# Binder mutations on an arginine-rich face of hydrogenase 2 maturation protease

An arginine projecting from an exposed β-strand marks this site on the hydrogenase 2 maturation protease from Chloroflexota. An arginine-rich helix lies to one side and a proline-bearing loop to the other. All structures and outcomes here are model predictions, and real binding may differ.

Target: MKRARRWVLIGLGHPMRRDDGVGLWVAAQLRAWSGPDGAAIPLGVPDPMALAQAWAGAEIAWIVDAVAASAPPGTLLRIRGDRLLEGPFPQSFSTHGLSAGEALALARTMGAFPRRMVLYGIVGEDFGYGEGFSPAVEASARRLVRRLERTIARLDKIHDKFPPG

Starting binder: DDDDDDDFIDLDMKYKRLPDGKTIEVRVRAVIKGVKVEAIIYFNKGAVTLTVEQSGPSKEASDAAAARVIRLLRVLFGVP

Backbone model:
């Protein structure tokens, strides 16, 4: 059965750690764009099996997560690489579990690679216990959603190039 | 069209296994406010080292951009 997705967007984070829930929120906002060509998945704290299954066979995997860094809160990071899946993987802050790198090692064993991966980071301010986002984080998350909607729409246009049939 | 790159700090990474078979070199390229920063990270059995070069319109701007990239990479890769 051919079930290759064109895109998958995976939101990572912990829903009870303030700004660390922002990746989940972004994925949830994009869920309506899910369909035959792609899916937005608010995955949560990563389990290597779940992460490997989520990105398996996709042409592009977008990972959205909060980052603890010395940049101003709400700073948007975009990490691209020609072999991002084959080397040391940038650590996700805020997860108290396995990293995406460990999921990549498991996916390698399973043969479940995405072709490309892009990491989107939102620099958080407050990672304490609780719900709710810092204002700068919320504003940047909304900008990222709009950006990703445009990206998904452009990918859907590529499908519309096929003759009707 | 929307100046998408102005909204992000973009890190473009190139991975290379060195001839010793043990070391992975990661070249990171970033552009921050007109300053080009290139960082090189070496991973060798838990040892991690970082070197940085930058160029830009002034020394002050170049040093500030490099410092921001270094701080980001320290968090992202566990670099001291």
């Amino acid at each position: 059965m051919k079930r290759a997705r064109r895109w998958v967007l995976i939101g990572l984070g912990h829903p009870m750690r303030r700004d660390d829930g922002v990746g989940l929120w972004v994925a949830a906002q994009l869920r309506a764009w899910s369909g035959p060509d792609g899916a937005a998945i608010p995955l949560g704290v990563p389990d290597p099996m779940a992460l490997a299954q989520a990105w398996a066979g996709a042409e592009i995997a977008w990972i959205v997560d909060a980052v603890a860094a010395s940049a101003p809160p709400g700073t948007l990071l975009r990490i691209r690489g020609d072999r991002l899946l084959e080397g040391p993987f940038p650590q996700s802050f805020s997860t108290h579990g396995l990293s995406a790198g460990e999921a990549l090692a498991l996916a390698r064993t399973m043969g479940a690679f995405p072709r490309r991966m892009v990491l989107y980071g939102i620099v958080g301010e407050d990672f304490g216990y609780g719900e709710g986002f810092s204002p700068a984080v919320e504003a940047s998350a909304r900008r990222l959603v709009r950006r990703l909607e445009r990206t998904i729409a452009r990918l859907d246009k590529i499908h519309d190039k096929f003759p009707p049939g | 069209d929307d100046d998408d790159d102005d909204d992000f700090i973009d890190l473009d990474m190139k991975y290379k296994r060195l001839p010793d078979g043990k070391t992975i070199e990661v070249r990171v390229r970033a552009v921050i406010k007109g300053v080009k920063v290139e960082a090189i990270i070496y991973f060798n059995k838990g040892a991690v080292t970082l070197t940085v070069e930058q160029s830009g319109p002034s020394k002050e701007a170049s040093d500030a951009a490099a410092a921001r990239v270094i701080r980001l990479l320290r968090v992202l890769f566990g670099v001291p």

The 80-residue binder paired its first strand with target Leu76 to Arg80 and laid its acidic N-terminal helix against target Arg147 and Arg150. Each variant was built on, and compared with, the best design so far, called the reference.

## p.Asp4Glu/p.Asp10Gln/p.Met13Leu

Binder Asp4 formed salt bridges with target Arg147 and Arg150, Asp10 did so with Arg78 and Arg80, and Met13 lay against Ile79 and Leu84. The combination was predicted to be helpful and became the reference. Glu4 kept the bridge to target Arg150, Gln10 hydrogen-bonded to Arg78, and Leu13 added a backbone bond to Asp82. Binder Asp12 took over the bridge to target Arg80. Better strand pairing may have contributed, though no single mutation can be credited.

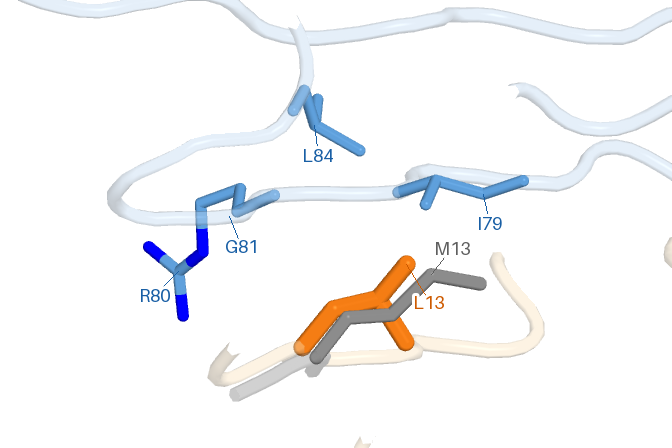
Binder p.Met13Leu, old side chain gray and new orange, with target Ile79, Arg80, Gly81 and Leu84 in blue. Dashes in these pictures mark polar contacts in a single prediction; the text goes by what most predictions agree on, which may be fewer bonds.

## p.Leu11Ile

Binder Leu11 touched target Ile79 and made backbone bonds to Arg78 and Arg80. Isoleucine was predicted to be helpful and was carried forward. It preserved those contacts, while binder Asp7 gained a salt bridge to target Arg143. β-branched residues favor strands, so it may have steadied the pairing.

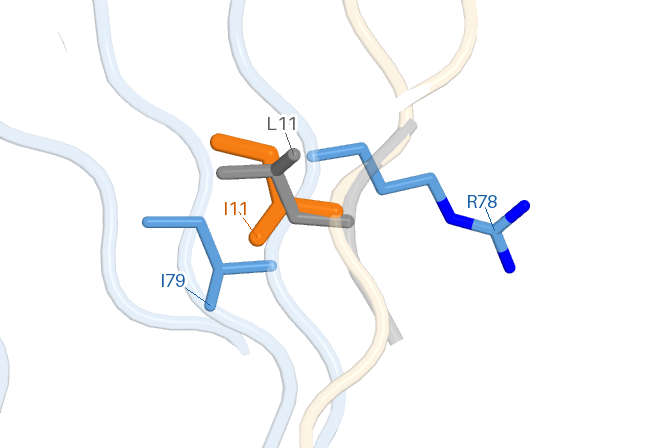
Binder p.Leu11Ile with target Arg78 and Ile79.

## p.Leu76Arg

In the binder's second helix, Leu76 rested on target Leu77 and bonded to the Gln91 backbone. The prediction for arginine was very harmful. It traded those contacts for packing on target Val67 and Pro90, and binder Tyr15 lost its hydrogen bonds. A long cation probably suited this partly nonpolar spot on an arginine-rich face poorly.

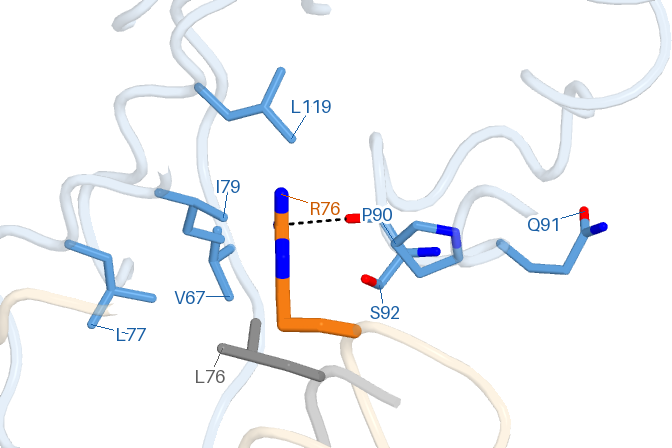
Binder p.Leu76Arg with target Val67, Leu77, Pro90 and Gln91.

## p.Leu13Tyr

Binder Leu13, on the paired strand, leaned on target Ile79. Tyrosine was predicted to be harmful. It reached further, to target Gly81 and Leu84, but binder Tyr15 lost its contact with Leu84 and its bond to Pro88. The larger ring may have crowded its neighbor.

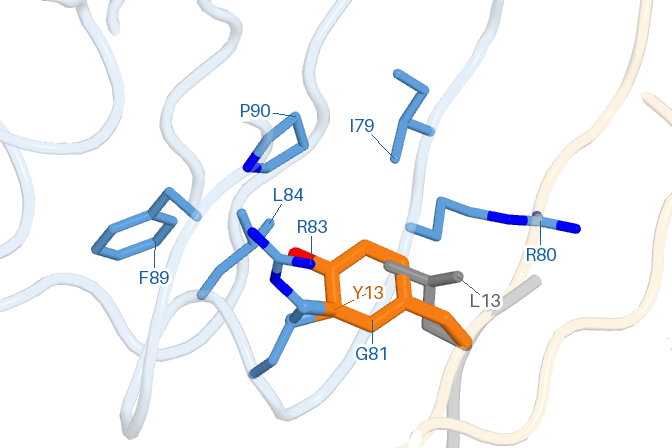
Binder p.Leu13Tyr with target Ile79, Arg80, Gly81 and Leu84.

## p.Leu76Pro/p.Phe77Val

Binder Leu76 and Phe77 sat against target Leu77 and Pro90, respectively. Replacing both was predicted to be harmful. Neither new residue kept a lasting contact, and binder Ile24 left target Pro88. Proline may have distorted the helix end, while valine offered less reach.

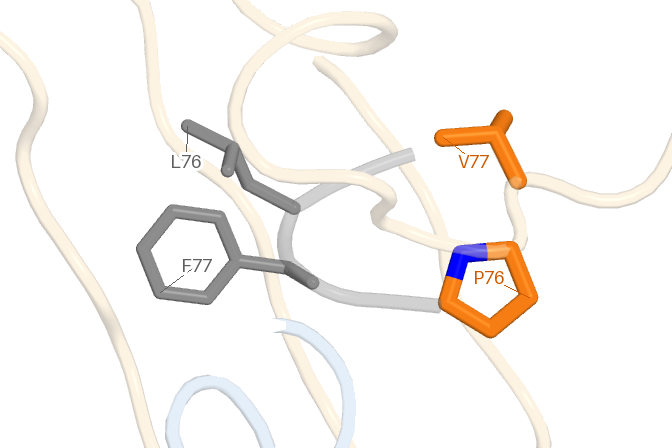
Binder p.Leu76Pro/p.Phe77Val, with the old binder laid onto the new pose and no target residue near enough to draw.

## p.Gln10Val/p.Leu72Trp/p.Leu76Trp

Binder Gln10 hydrogen-bonded to target Arg78, and both leucines touched target Leu77. This variant was predicted to be severely harmful, and no reliable placement emerged. Crowding by two indoles and the loss of the glutamine's polar group are both plausible causes.

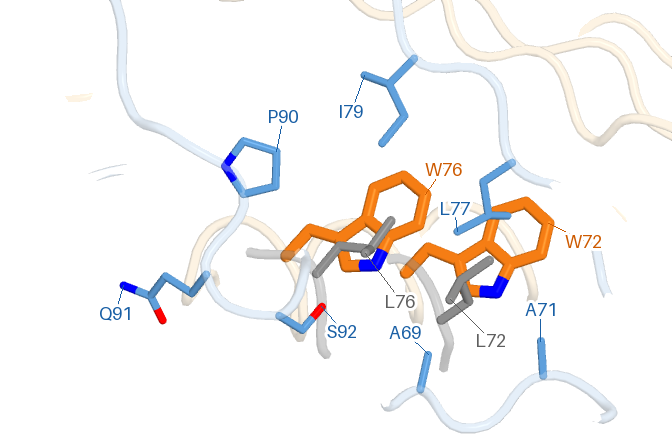
Binder p.Leu72Trp/p.Leu76Trp with target Ala69, Leu77, Pro90 and Gln91.

## p.Asp7Glu

Binder Asp7 formed a salt bridge with target Arg143. Lengthening it was predicted to be harmless but brought no gain, so the reference stood. Glu7 only grazed target Leu76, Arg143 and Arg147, suggesting that this particular bridge was dispensable.

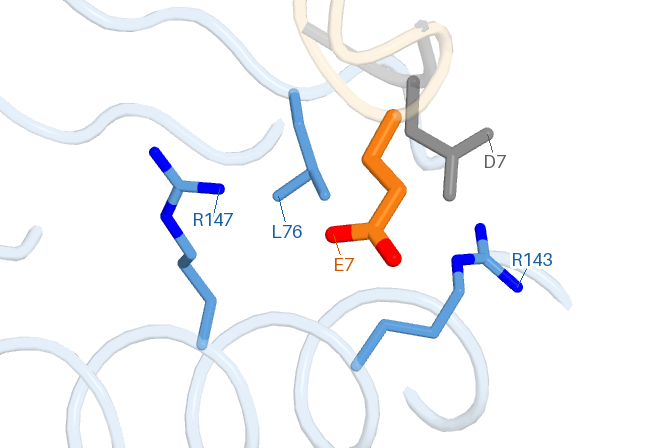
Binder p.Asp7Glu with target Leu76, Arg143 and Arg147.

## p.Lys33Arg

Binder Lys33 lay in a loop with no persistent target contact. The swap was predicted to be neutral and was not kept. Arginine likewise stayed off the interface and preserved the charge, which probably explains the indifference.

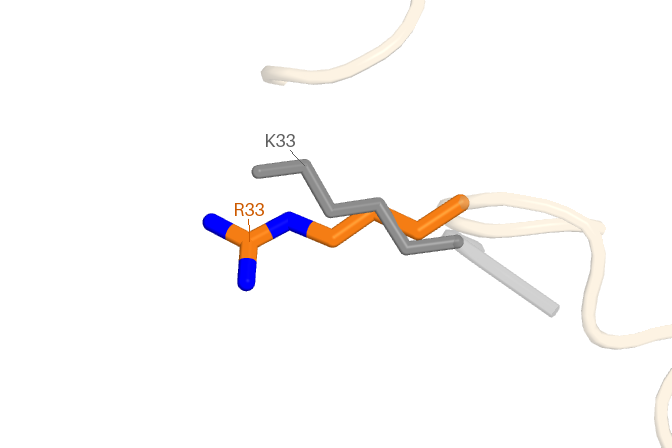
Binder p.Lys33Arg, with no target residue near enough to draw.

## p.Ile9Leu/p.Phe43Leu

Binder Ile9 packed against target Thr75 and Leu77 within the strand pairing, and Phe43 met target Pro88. Together these mutations were predicted to be strongly harmful. Both leucines kept the same partners, and binder Tyr15 lost its bond to target Asp82, which hardly explains so large a fall. Weaker strand preference or poorer binder core packing may have contributed.

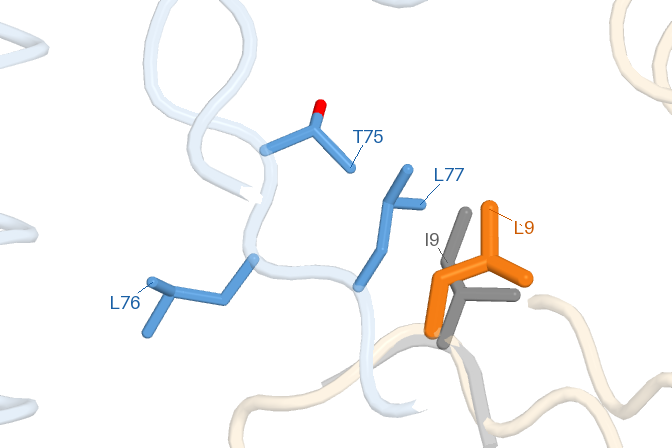
Binder p.Ile9Leu with target Thr75, Leu76 and Leu77.

## p.Ile11Asp

Binder Ile11 covered target Ile79 in the middle of the paired strand. Aspartate was predicted to be very harmful, leaving the binder without a dependable pose. Despite the nearby arginines, it probably put a charge against a hydrophobic side chain, and it is also a poor strand former.

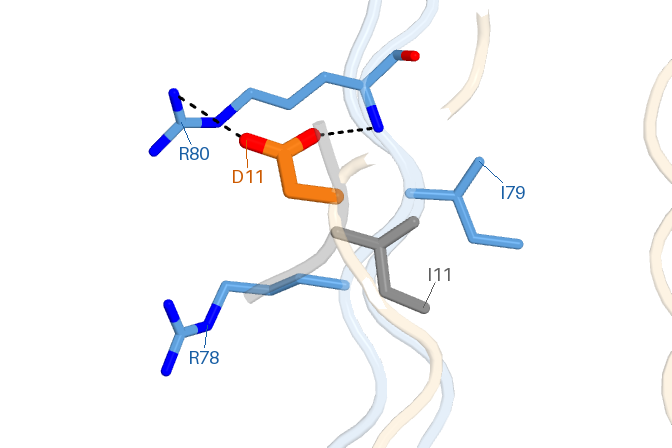
Binder p.Ile11Asp with target Arg78, Ile79 and Arg80.

## p.Asp1Tyr/p.Leu72Trp

Binder Asp1 brushed target Arg78 and Arg154, while Leu72 touched Leu77. The pair was predicted to be markedly harmful. Tyr1 found no stable partner, and Trp72 spread across target Ala69, Ala71 and Leu77. Both variants carrying Trp72 fared badly, hinting at excess bulk, but it was never tested alone.

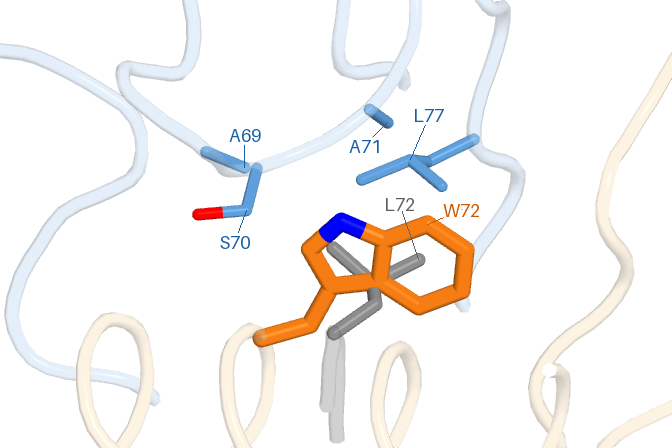
Binder p.Leu72Trp with target Ala69, Ser70, Ala71 and Leu77.

## p.Tyr15Phe

Binder Tyr15 lay along target Arg83, Leu84, Gly87 and Pro88, hydrogen-bonding to Asp82 and the Pro88 backbone. Removing its hydroxyl was predicted to be harmful. Phenylalanine retained the packing but neither bond, so polar contact with the loop seemed to matter in this reference.

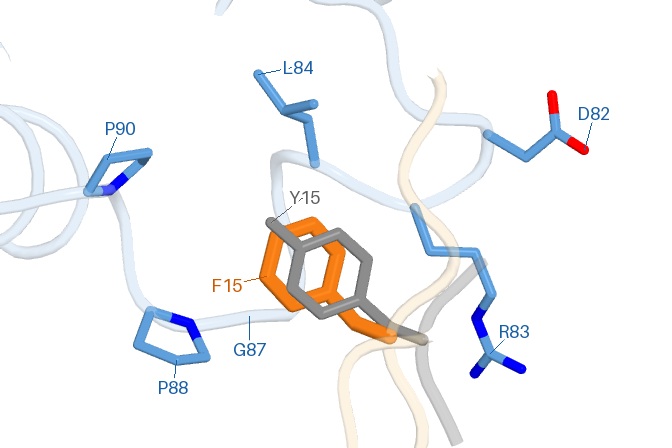
Binder p.Tyr15Phe with target Asp82, Arg83, Leu84, Gly87 and Pro88.

## p.Ala61Gly/p.Val75Ser

Binder Ala61 was away from the interface, and Val75 touched target Ala69. This pair was predicted to be helpful and became the reference. Ser75 still met target Ala69 and added hydrogen bonds to Ser70 and Ser92, although binder Tyr15 lost its bond to target Asp82. A small polar residue plausibly suited these loops, but an indirect effect of Gly61 cannot be excluded.

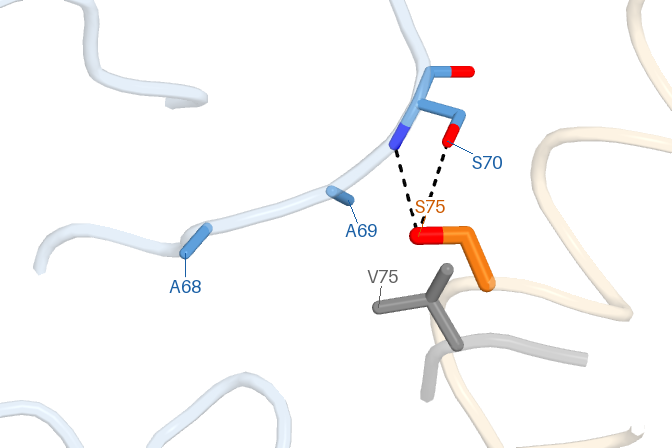
Binder p.Val75Ser with target Ala68, Ala69 and Ser70.

## p.Tyr15Thr

Binder Tyr15 now lay against target Arg83, Leu84 and Gly87 without hydrogen bonds. Threonine was predicted to be harmless, with no advantage, and was not adopted. It merely skimmed the loop. With the bonds already gone, the ring's packing apparently added little.

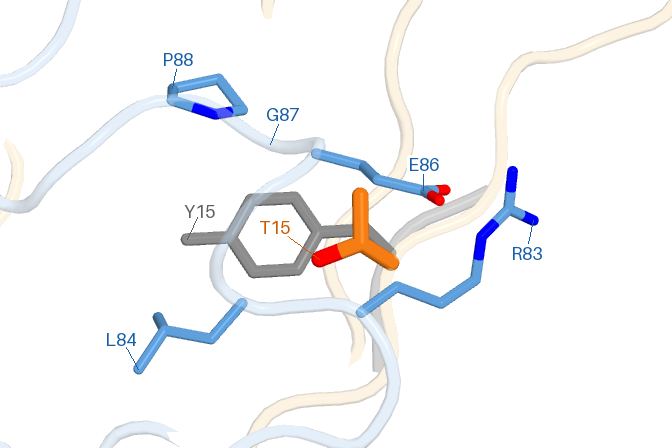
Binder p.Tyr15Thr with target Arg83, Leu84, Gly87 and Pro88.

## p.Glu4Gln/p.Ile9Glu/p.Gln10Asp

Binder Glu4 paired with target Arg150, Ile9 packed on Thr75 and Leu77, and Gln10 bonded to Arg78. The prediction for this set was harmful. The binder shifted, Gln4 and Glu9 disengaged, and Asp10 bridged to target Arg143. Binder Ile11 now paired with target Leu76, suggesting that the strand slipped register, perhaps because position 9 had become charged.

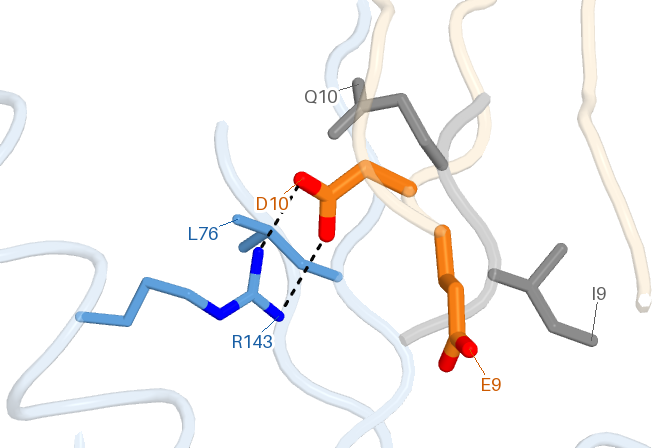
Binder p.Ile9Glu/p.Gln10Asp with target Leu76 and Arg143, the old binder laid onto the new pose.

## p.Ile9Val/p.Leu13Ala/p.Phe43Leu

Binder Ile9 touched target Thr75 and Leu77, Leu13 touched Ile79, and Phe43 touched Pro88. Shrinking all three was predicted to be harmful. The backbone bonds at binder positions 9 and 13 survived, but the mutated residues lost target Thr75, Ile79 and Pro88. Strand pairing apparently needed side-chain packing to support it.

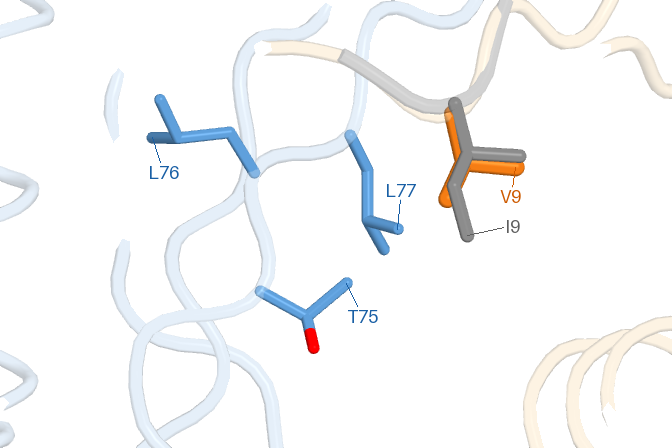
Binder p.Ile9Val with target Thr75, Leu76 and Leu77.

## p.Asp7Ser/p.Phe8Lys

Binder Asp7 bridged to target Arg143, while Phe8 nestled among target Leu76, Arg78, Tyr120, Leu144 and Arg147. These mutations were predicted to be harmful. The binder moved, leaving Lys8 against target Arg143 and Ser7 near Ala136, and the bridges to Arg147 and Arg150 broke. Lysine probably fitted poorly in a hydrophobic pocket rimmed by arginines, though the serine may share responsibility.

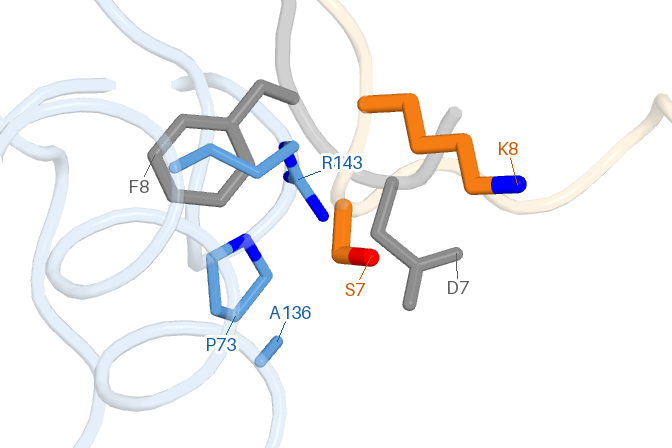
Binder p.Asp7Ser/p.Phe8Lys with target Pro73, Ala136 and Arg143, the old binder laid onto the new pose.

## p.Asp5Glu/p.Phe8Tyr/p.Leu76Glu

Binder Asp5 paired with target Arg147, Phe8 filled the pocket beside it, and Leu76 touched target Leu77. Overall the combination was predicted to be harmless, but it did not displace the reference. Glu5 scarcely reached target Arg147, whereas Tyr8 hydrogen-bonded to it and left Tyr120 and Leu144. Glu76 bonded to target Gln91 and Ser92, while binder Ser75 lost Ala69 and Ser70. Gains and losses may have cancelled.

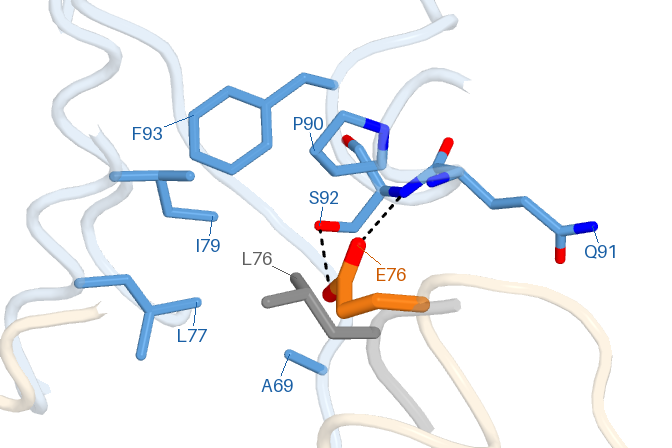
Binder p.Leu76Glu with target Leu77, Pro90, Gln91 and Ser92.

## The resulting design

The best design carried p.Asp4Glu/p.Asp10Gln/p.Leu11Ile/p.Met13Leu/p.Ala61Gly/p.Val75Ser. It was predicted to be far better than the start, with a confidently modelled interface.

Final binder: DDDEDDDFIQIDLKYKRLPDGKTIEVRVRAVIKGVKVEAIIYFNKGAVTLTVEQSGPSKEGSDAAAARVIRLLRSLFGVP

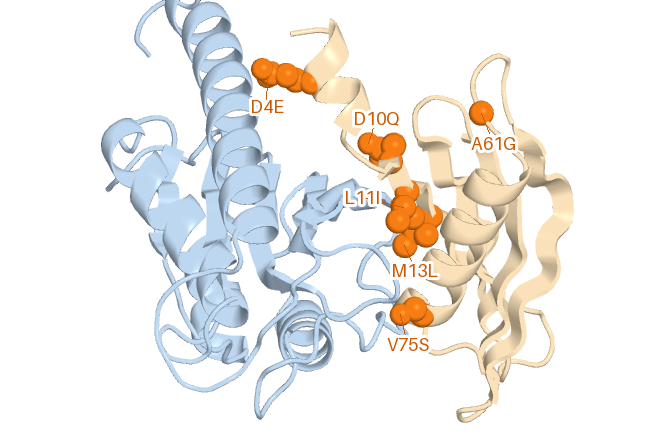
The final complex, target pale blue and binder pale orange, with side chains that differ from the start as orange spheres.

## What this target wants

The predictions favor a binder strand paired with target Leu76 to Arg80 and supported by hydrophobic side chains: isoleucine at binder positions 9 and 11, and leucine at 13. Between them, Gln10 and Asp12 offer polar partners to target Arg78 and Arg80. An aromatic at binder position 8 suits the pocket beside target Leu76, and acids at 4, 5 and 7 complement the arginine-rich helix, although individual bridges appeared expendable.

At the loops, the predictions favor a small hydrogen-bonding residue at binder position 75, introduced together with Gly61, and keeping Phe43 and Phe77 against target Pro88 and Pro90. Binder position 76 accepted leucine or, alongside other mutations, glutamate. Position 15 tolerated threonine in the final background, though phenylalanine had been harmful earlier.

They disfavor aspartate at binder position 11, tyrosine at 13 and arginine at 76. On the weaker evidence of combined mutations, they also disfavor lysine at 8, glutamate at 9, tryptophan at 72, proline or tryptophan at 76, and trimming the hydrophobic side chains that face the target.